# Fitting a nanobody to TusB

A glutamine sits on one strand of our target, with two phenylalanines and a threonine from the binder gathered around it. The target is sulfurtransferase complex subunit TusB from a Xanthomonadales bacterium, and the binder is a 119-residue nanobody.

Target: MDSNLHLVLGSADSFDACRQFVRQGDAVLLADAGVMALAGDLTGFSSEVPLLALHADVAARGLLQRAQTLPVQLVDDAQWAELVTAHTHTLSWK

Starting binder: QVQLVESGGGLVQAGGSLRLSCTASGRTFNIFFMAWFRQAPGKEREFLATVFWKNGSKYYMDSVKGRFTISRDKGKNTVYLQMDSLKPEDTAVYYCTAYLYGEDSRNYWGQGTQVTVSS

Every structure and effect here comes from computational prediction, not measurement. Each round alters the parent sequence, our best design so far. Numbering is sequential along each chain, and residues are the binder's unless assigned to TusB.

## Round 1

Q: Are p.Thr28Val and p.Phe52Met favourable for binding?

A: No, they are predicted to be strongly unfavourable. Thr28 in CDR1 has no lasting contact, whereas Phe52 in CDR2 rests against TusB's Val75, Gln79 and Glu82. The variant cannot be placed reliably, perhaps because flexible methionine poorly replaces a flat ring.

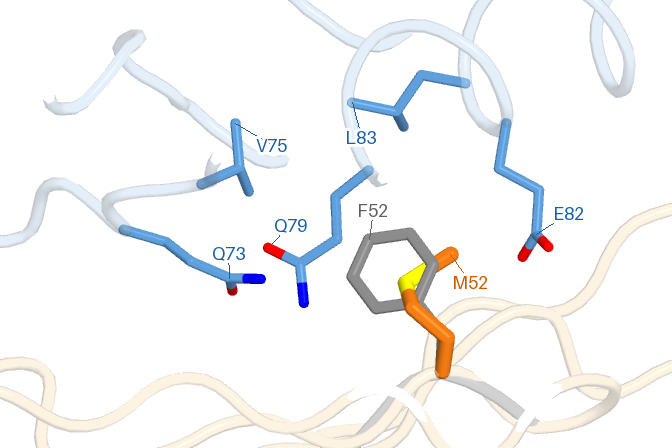
The p.Phe52Met swap on the earlier pose near TusB's Val75, Gln79 and Glu82, with the old side chain gray, the new orange and the target blue. In every panel, a dashed line is a polar contact in that particular model; only those that persist from model to model count as bonds in the text.

## Round 2

Q: How do p.Phe52Met and p.Asn107Gln change binding?

A: They sharply erode predicted binding. Asn107 in CDR3 hydrogen-bonds to the backbone of TusB's Ser47 and Glu48. Glutamine may be too long, but no dependable pose emerges, and the repeated methionine could be responsible.

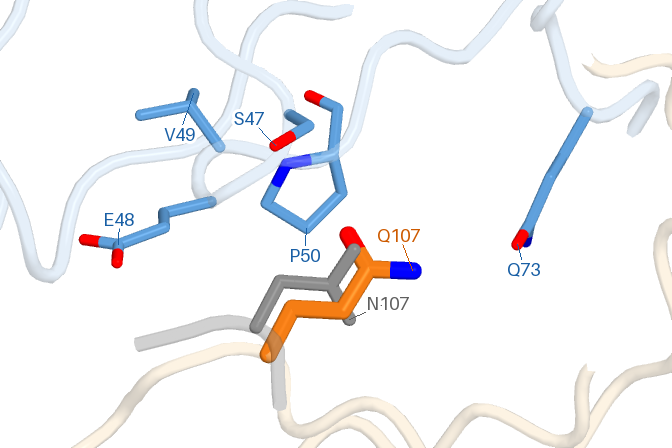
The p.Asn107Gln swap beside TusB's Ser47, Glu48 and Pro50.

## Round 3

Q: Say we introduce p.Lys58Thr and p.Glu103Pro. Gain, loss or no real change?

A: A predicted gain, and both carry forward. Position 58 in CDR2 only grazes TusB's Gln79 before and after, and position 103 in CDR3 remains without a steady partner. The contacts do not explain this, though proline might stiffen the loop.

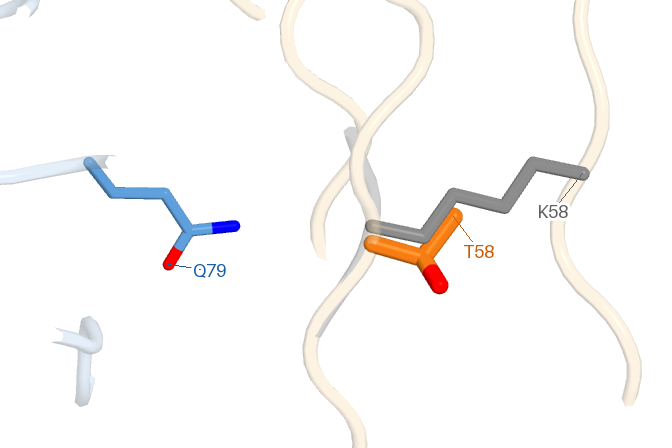
The p.Lys58Thr swap beside TusB's Gln79.

## Round 4

Q: Would you call p.Phe32Gln with p.Tyr101Asn favourable?

A: No, the prediction is strongly unfavourable. Phe32 in CDR1 covers TusB's helical Glu82, Leu83 and Ala86, and Tyr101 in CDR3 also meets that alanine. The amides yield no reliable pose, plausibly through lost nonpolar packing.

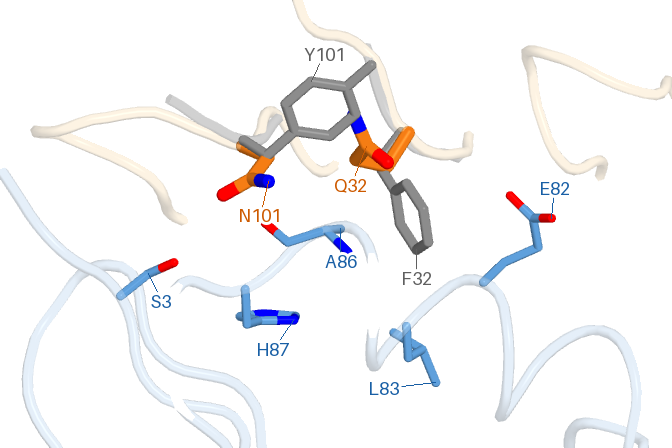
The p.Phe32Gln and p.Tyr101Asn swaps on the earlier pose near TusB's Leu83 and Ala86.

## Round 5

Q: What do p.Tyr99Phe and p.Ser105Asn do to binding?

A: They are expected to erode it greatly. Both original CDR3 residues hydrogen-bond to TusB's Gly25 backbone, and Tyr99 also bonds to TusB's His87. The variant's placement is uncertain, with the missing tyrosine hydroxyl a reasonable suspect.

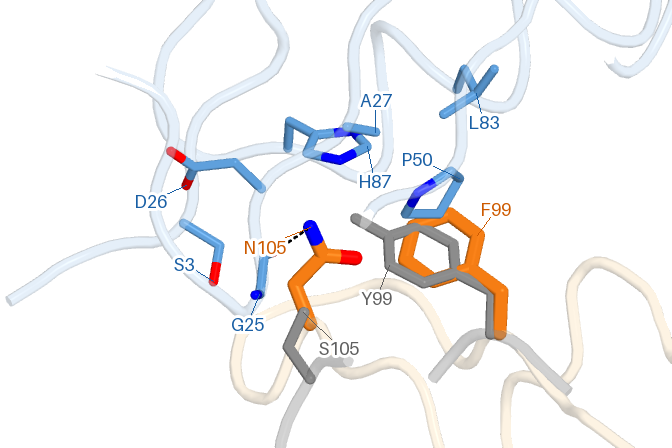
The p.Tyr99Phe and p.Ser105Asn swaps near TusB's Gly25 and His87.

## Round 6

Q: Suppose we make p.Phe32Val and p.Thr50Asn. Gain, loss or neither?

A: A large predicted gain, giving a new parent sequence. Val32 keeps only the contact with TusB's Ala86. In CDR2, Asn50 retains threonine's hydrogen bond to TusB's Gln73 and adds others to its Gln79 and Leu74 backbone. Phe52 now reaches TusB's Leu83, while Ser57 loses its hydrogen bond. Either the added bonds or reduced bulk against the helix could help.

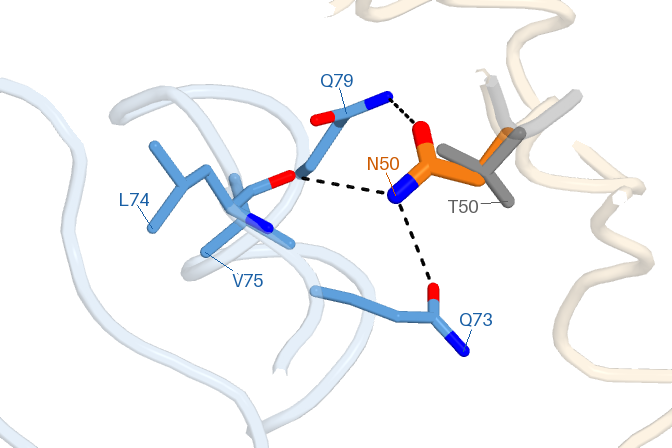
The p.Thr50Asn swap beside TusB's Gln73, Leu74 and Gln79.

## Round 7

Q: Is p.Asn50Thr with p.Asn107Tyr favourable?

A: Yes, it is predicted to be, and both carry forward. Restored Thr50 bonds only to TusB's Gln73, and Ser57 regains TusB's Gln79. Tyr107 trades asparagine's hydrogen bonds for packing along the TusB loop from Ser47 to Pro50. That broad ring contact may outweigh the lost bonds.

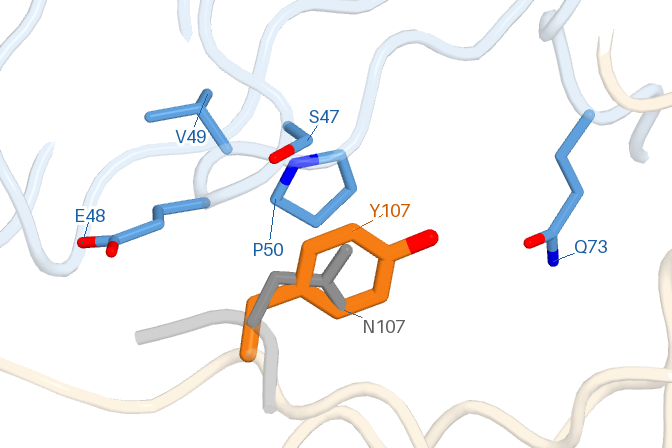
The p.Asn107Tyr swap beside TusB's Ser47 to Pro50.

## Round 8

Q: How does binding respond to p.Phe52Asn and p.Thr58Asp?

A: Modelled binding falls steeply, with no trustworthy pose. Asparagine probably cannot cover Phe52's patch, which now includes TusB's Leu83. Aspartate also adds charge where Thr58 merely brushes TusB's Gln79.

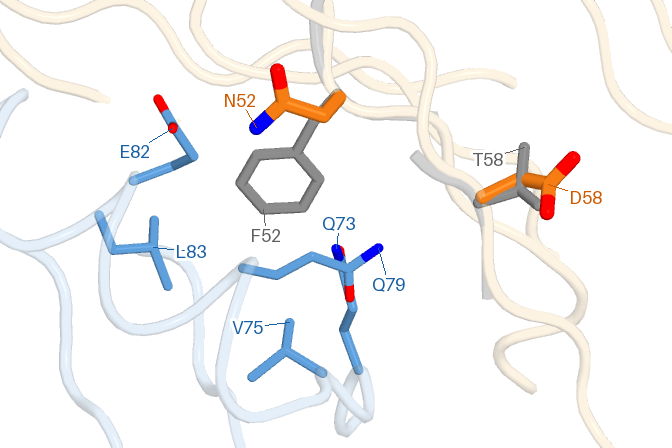
The p.Phe52Asn and p.Thr58Asp swaps on the earlier pose near TusB's Gln79 and Leu83.

## Round 9

Q: Take p.Thr50Gly and p.Tyr59Phe. Gain, loss or no real change?

A: A large predicted loss. These CDR2 swaps remove the hydroxyls of residues that hydrogen-bond to TusB's Gln73 and His55, respectively. Either removal might explain why the variant finds no convincing placement.

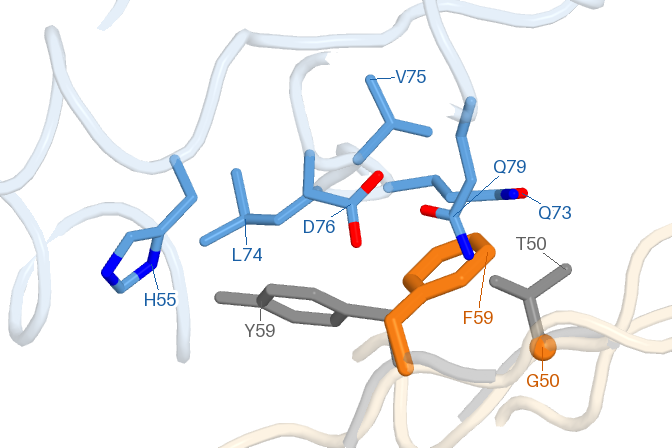
The p.Thr50Gly and p.Tyr59Phe swaps on the earlier pose near TusB's His55 and Gln73.

## Round 10

Q: Could you say whether p.Thr50Asp and p.Tyr107Arg are favourable?

A: They are predicted to be unfavourable. Asp50 keeps the hydrogen bond to TusB's Gln73 and adds one to its Gln79. Arg107 still meets TusB's Glu48 and Pro50 but loses its Ser47 and Val49, so thinner loop packing may cost more than the extra bond supplies.

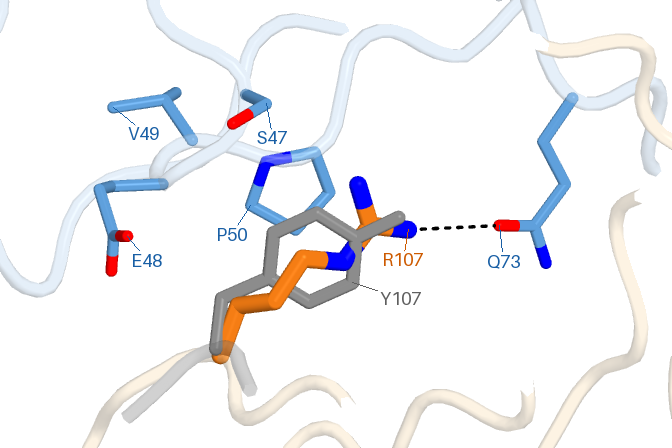
The p.Tyr107Arg swap beside TusB's Ser47 to Pro50.

## Round 11

Q: Briefly, how do p.Tyr99Ile and p.Arg106Ser affect binding?

A: They severely erode computed binding. In the parent sequence, Tyr99 hydrogen-bonds to TusB's Gly25, Asp26 and His87, and CDR3's Arg106 to TusB's Ser3, Gly25 and Ala86. The shorter replacements probably cannot span this network, and their pose is unresolved.

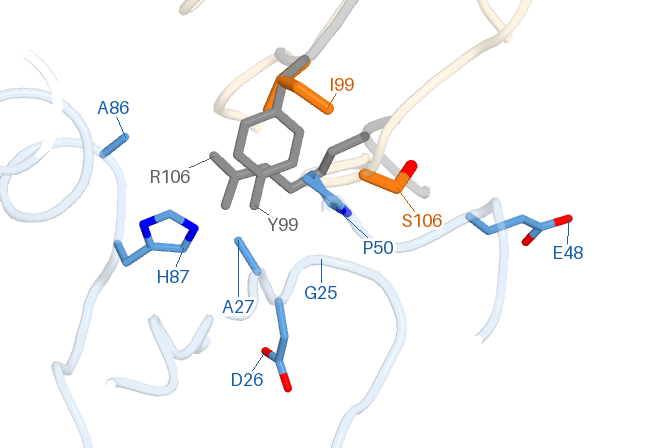
The p.Tyr99Ile and p.Arg106Ser swaps on the earlier pose near TusB's Gly25 and His87.

## Round 12

Q: Say we engineer p.Asp104Asn and p.Tyr107Asp. Gain, loss or neither?

A: A large predicted loss, without a dependable pose. Asp104 in CDR3 touches TusB's Met1, and asparagine removes its charge. Asp107 replaces a ring with an acid near TusB's Glu48, possibly adding repulsion to lost packing.

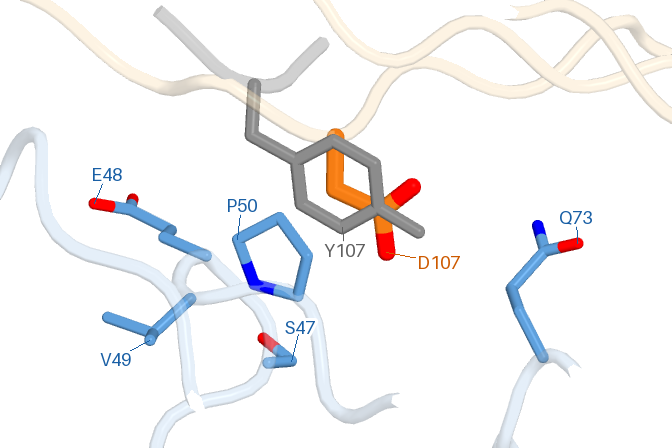
The p.Tyr107Asp swap beside TusB's Glu48 and Pro50.

## Round 13

Q: Are p.Tyr99Phe and p.Tyr107Arg favourable together?

A: No, they are modelled as strongly unfavourable. Phe99 still lies against TusB's Ala27, Pro50 and His87 but makes none of tyrosine's hydrogen bonds. Arg107 again covers less of the loop, and Arg106 releases TusB's Gly25. With round 5, this suggests that Tyr99's hydroxyl matters.

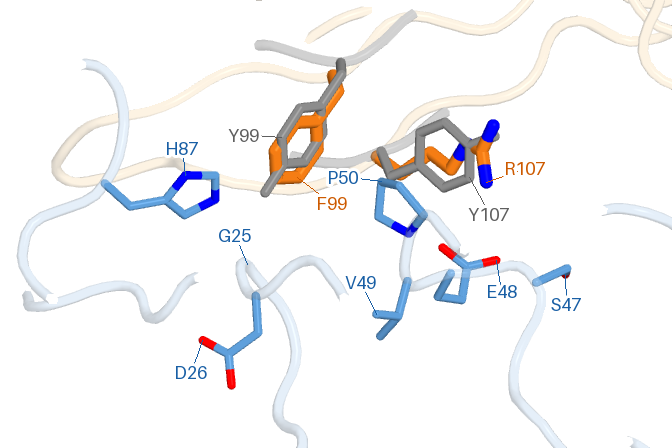
The p.Tyr99Phe and p.Tyr107Arg swaps near TusB's Gly25, Pro50 and His87.

## Round 14

Q: What happens to binding with p.Phe52His and p.Arg106Val?

A: It is predicted to drop sharply, leaving the placement uncertain. Histidine offers TusB's Val75 and Leu83 a smaller, more polar ring, and valine lacks arginine's hydrogen-bonding side chain. Either could be responsible.

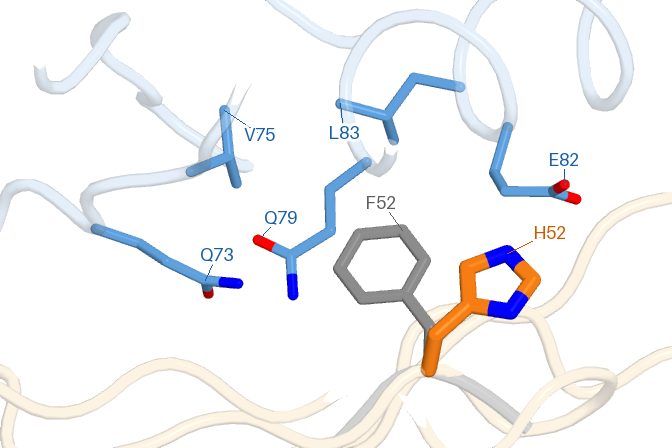
The p.Phe52His swap on the earlier pose near TusB's Val75 and Leu83.

## Round 15

Q: Consider p.Phe52Trp and p.Tyr99His. Gain, loss or no real change?

A: A large computed loss. Trp52 keeps the helix contacts but loses TusB's Val75. His99 still bonds to TusB's His87, but no longer to its Gly25 and Asp26 backbone. Simply keeping both positions aromatic seems insufficient.

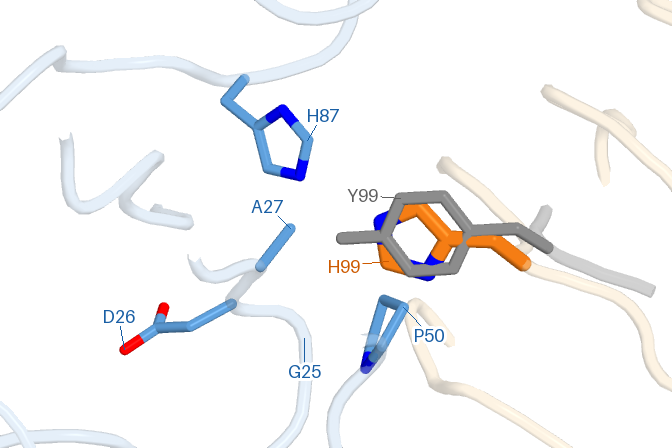
The p.Tyr99His swap near TusB's Gly25, Asp26 and His87.

## Round 16

Q: Do p.Asn55Asp and p.Tyr107Phe favour binding?

A: No, predicted binding is far worse, and the pose changes. Position 55 in CDR2, previously without a steady partner, forms a salt bridge with TusB's Arg23. Phe107 leaves the loop for TusB's Phe21 and Trp93. Attractive new contacts need not mean a better interface.

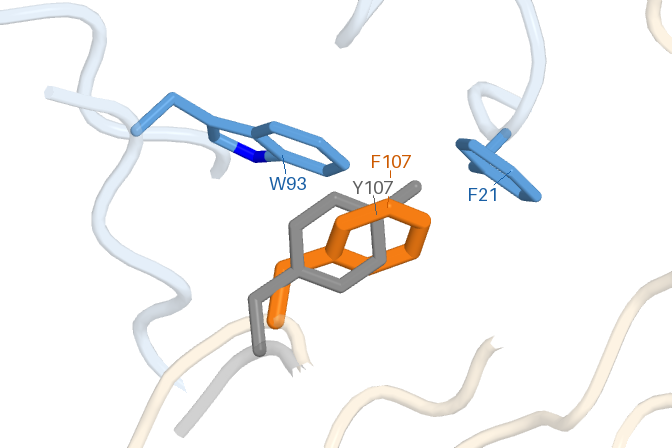
The p.Tyr107Phe swap near TusB's Phe21 and Trp93, with the old binder laid onto the new pose.

## Round 17

Q: How do p.Val32Ile and p.Phe33Leu alter binding?

A: They greatly weaken predicted binding. Ile32 meets TusB's Ala86 just as valine does. Its CDR1 neighbour Phe33 presses against TusB's Leu52, Gln73 and Leu83, whereas Leu33 only skims the latter two, making the lost ring the likelier cause.

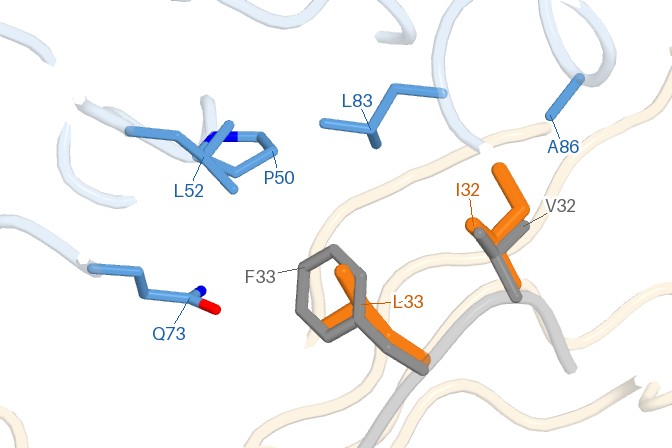
The p.Val32Ile and p.Phe33Leu swaps near TusB's Leu52, Gln73, Leu83 and Ala86.

## What TusB wants from a binder

The best design comes from round 7 and is predicted to bind far better than the start. It carries p.Phe32Val, p.Lys58Thr, p.Glu103Pro and p.Asn107Tyr.

Final binder: QVQLVESGGGLVQAGGSLRLSCTASGRTFNIVFMAWFRQAPGKEREFLATVFWKNGSTYYMDSVKGRFTISRDKGKNTVYLQMDSLKPEDTAVYYCTAYLYGPDSRYYWGQGTQVTVSS

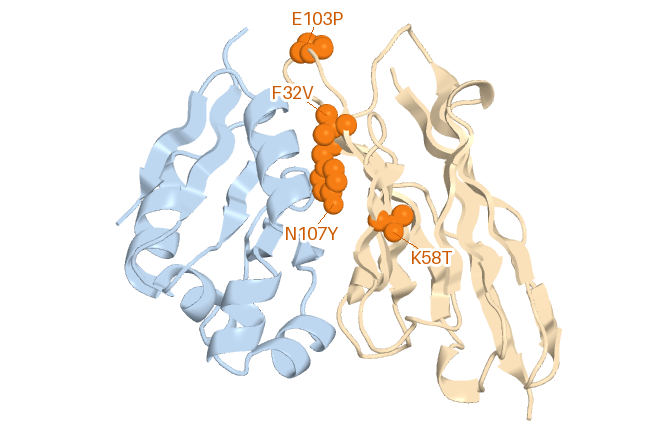
The final complex, with TusB pale blue, the binder pale orange and side chains that differ from the start as orange spheres.

Because swaps come in pairs, preferences at single positions are inferences. The predictions favour phenylalanines at 33 and 52 to bridge TusB's strands and helix, with small, nonpolar valine sufficient at 32. They favour tyrosine at 99 for both packing and hydrogen bonds, and at 107 to cover TusB's Ser47 to Pro50 loop. Polar support comes from threonine or asparagine at 50, facing TusB's Gln73, and from Tyr59 and Arg106.

They argue against replacing the rings at 33, 52, 99 and 107, even with similar side chains, against charge at 107, and against stripping hydrogen-bonding groups from 50, 59 and 106.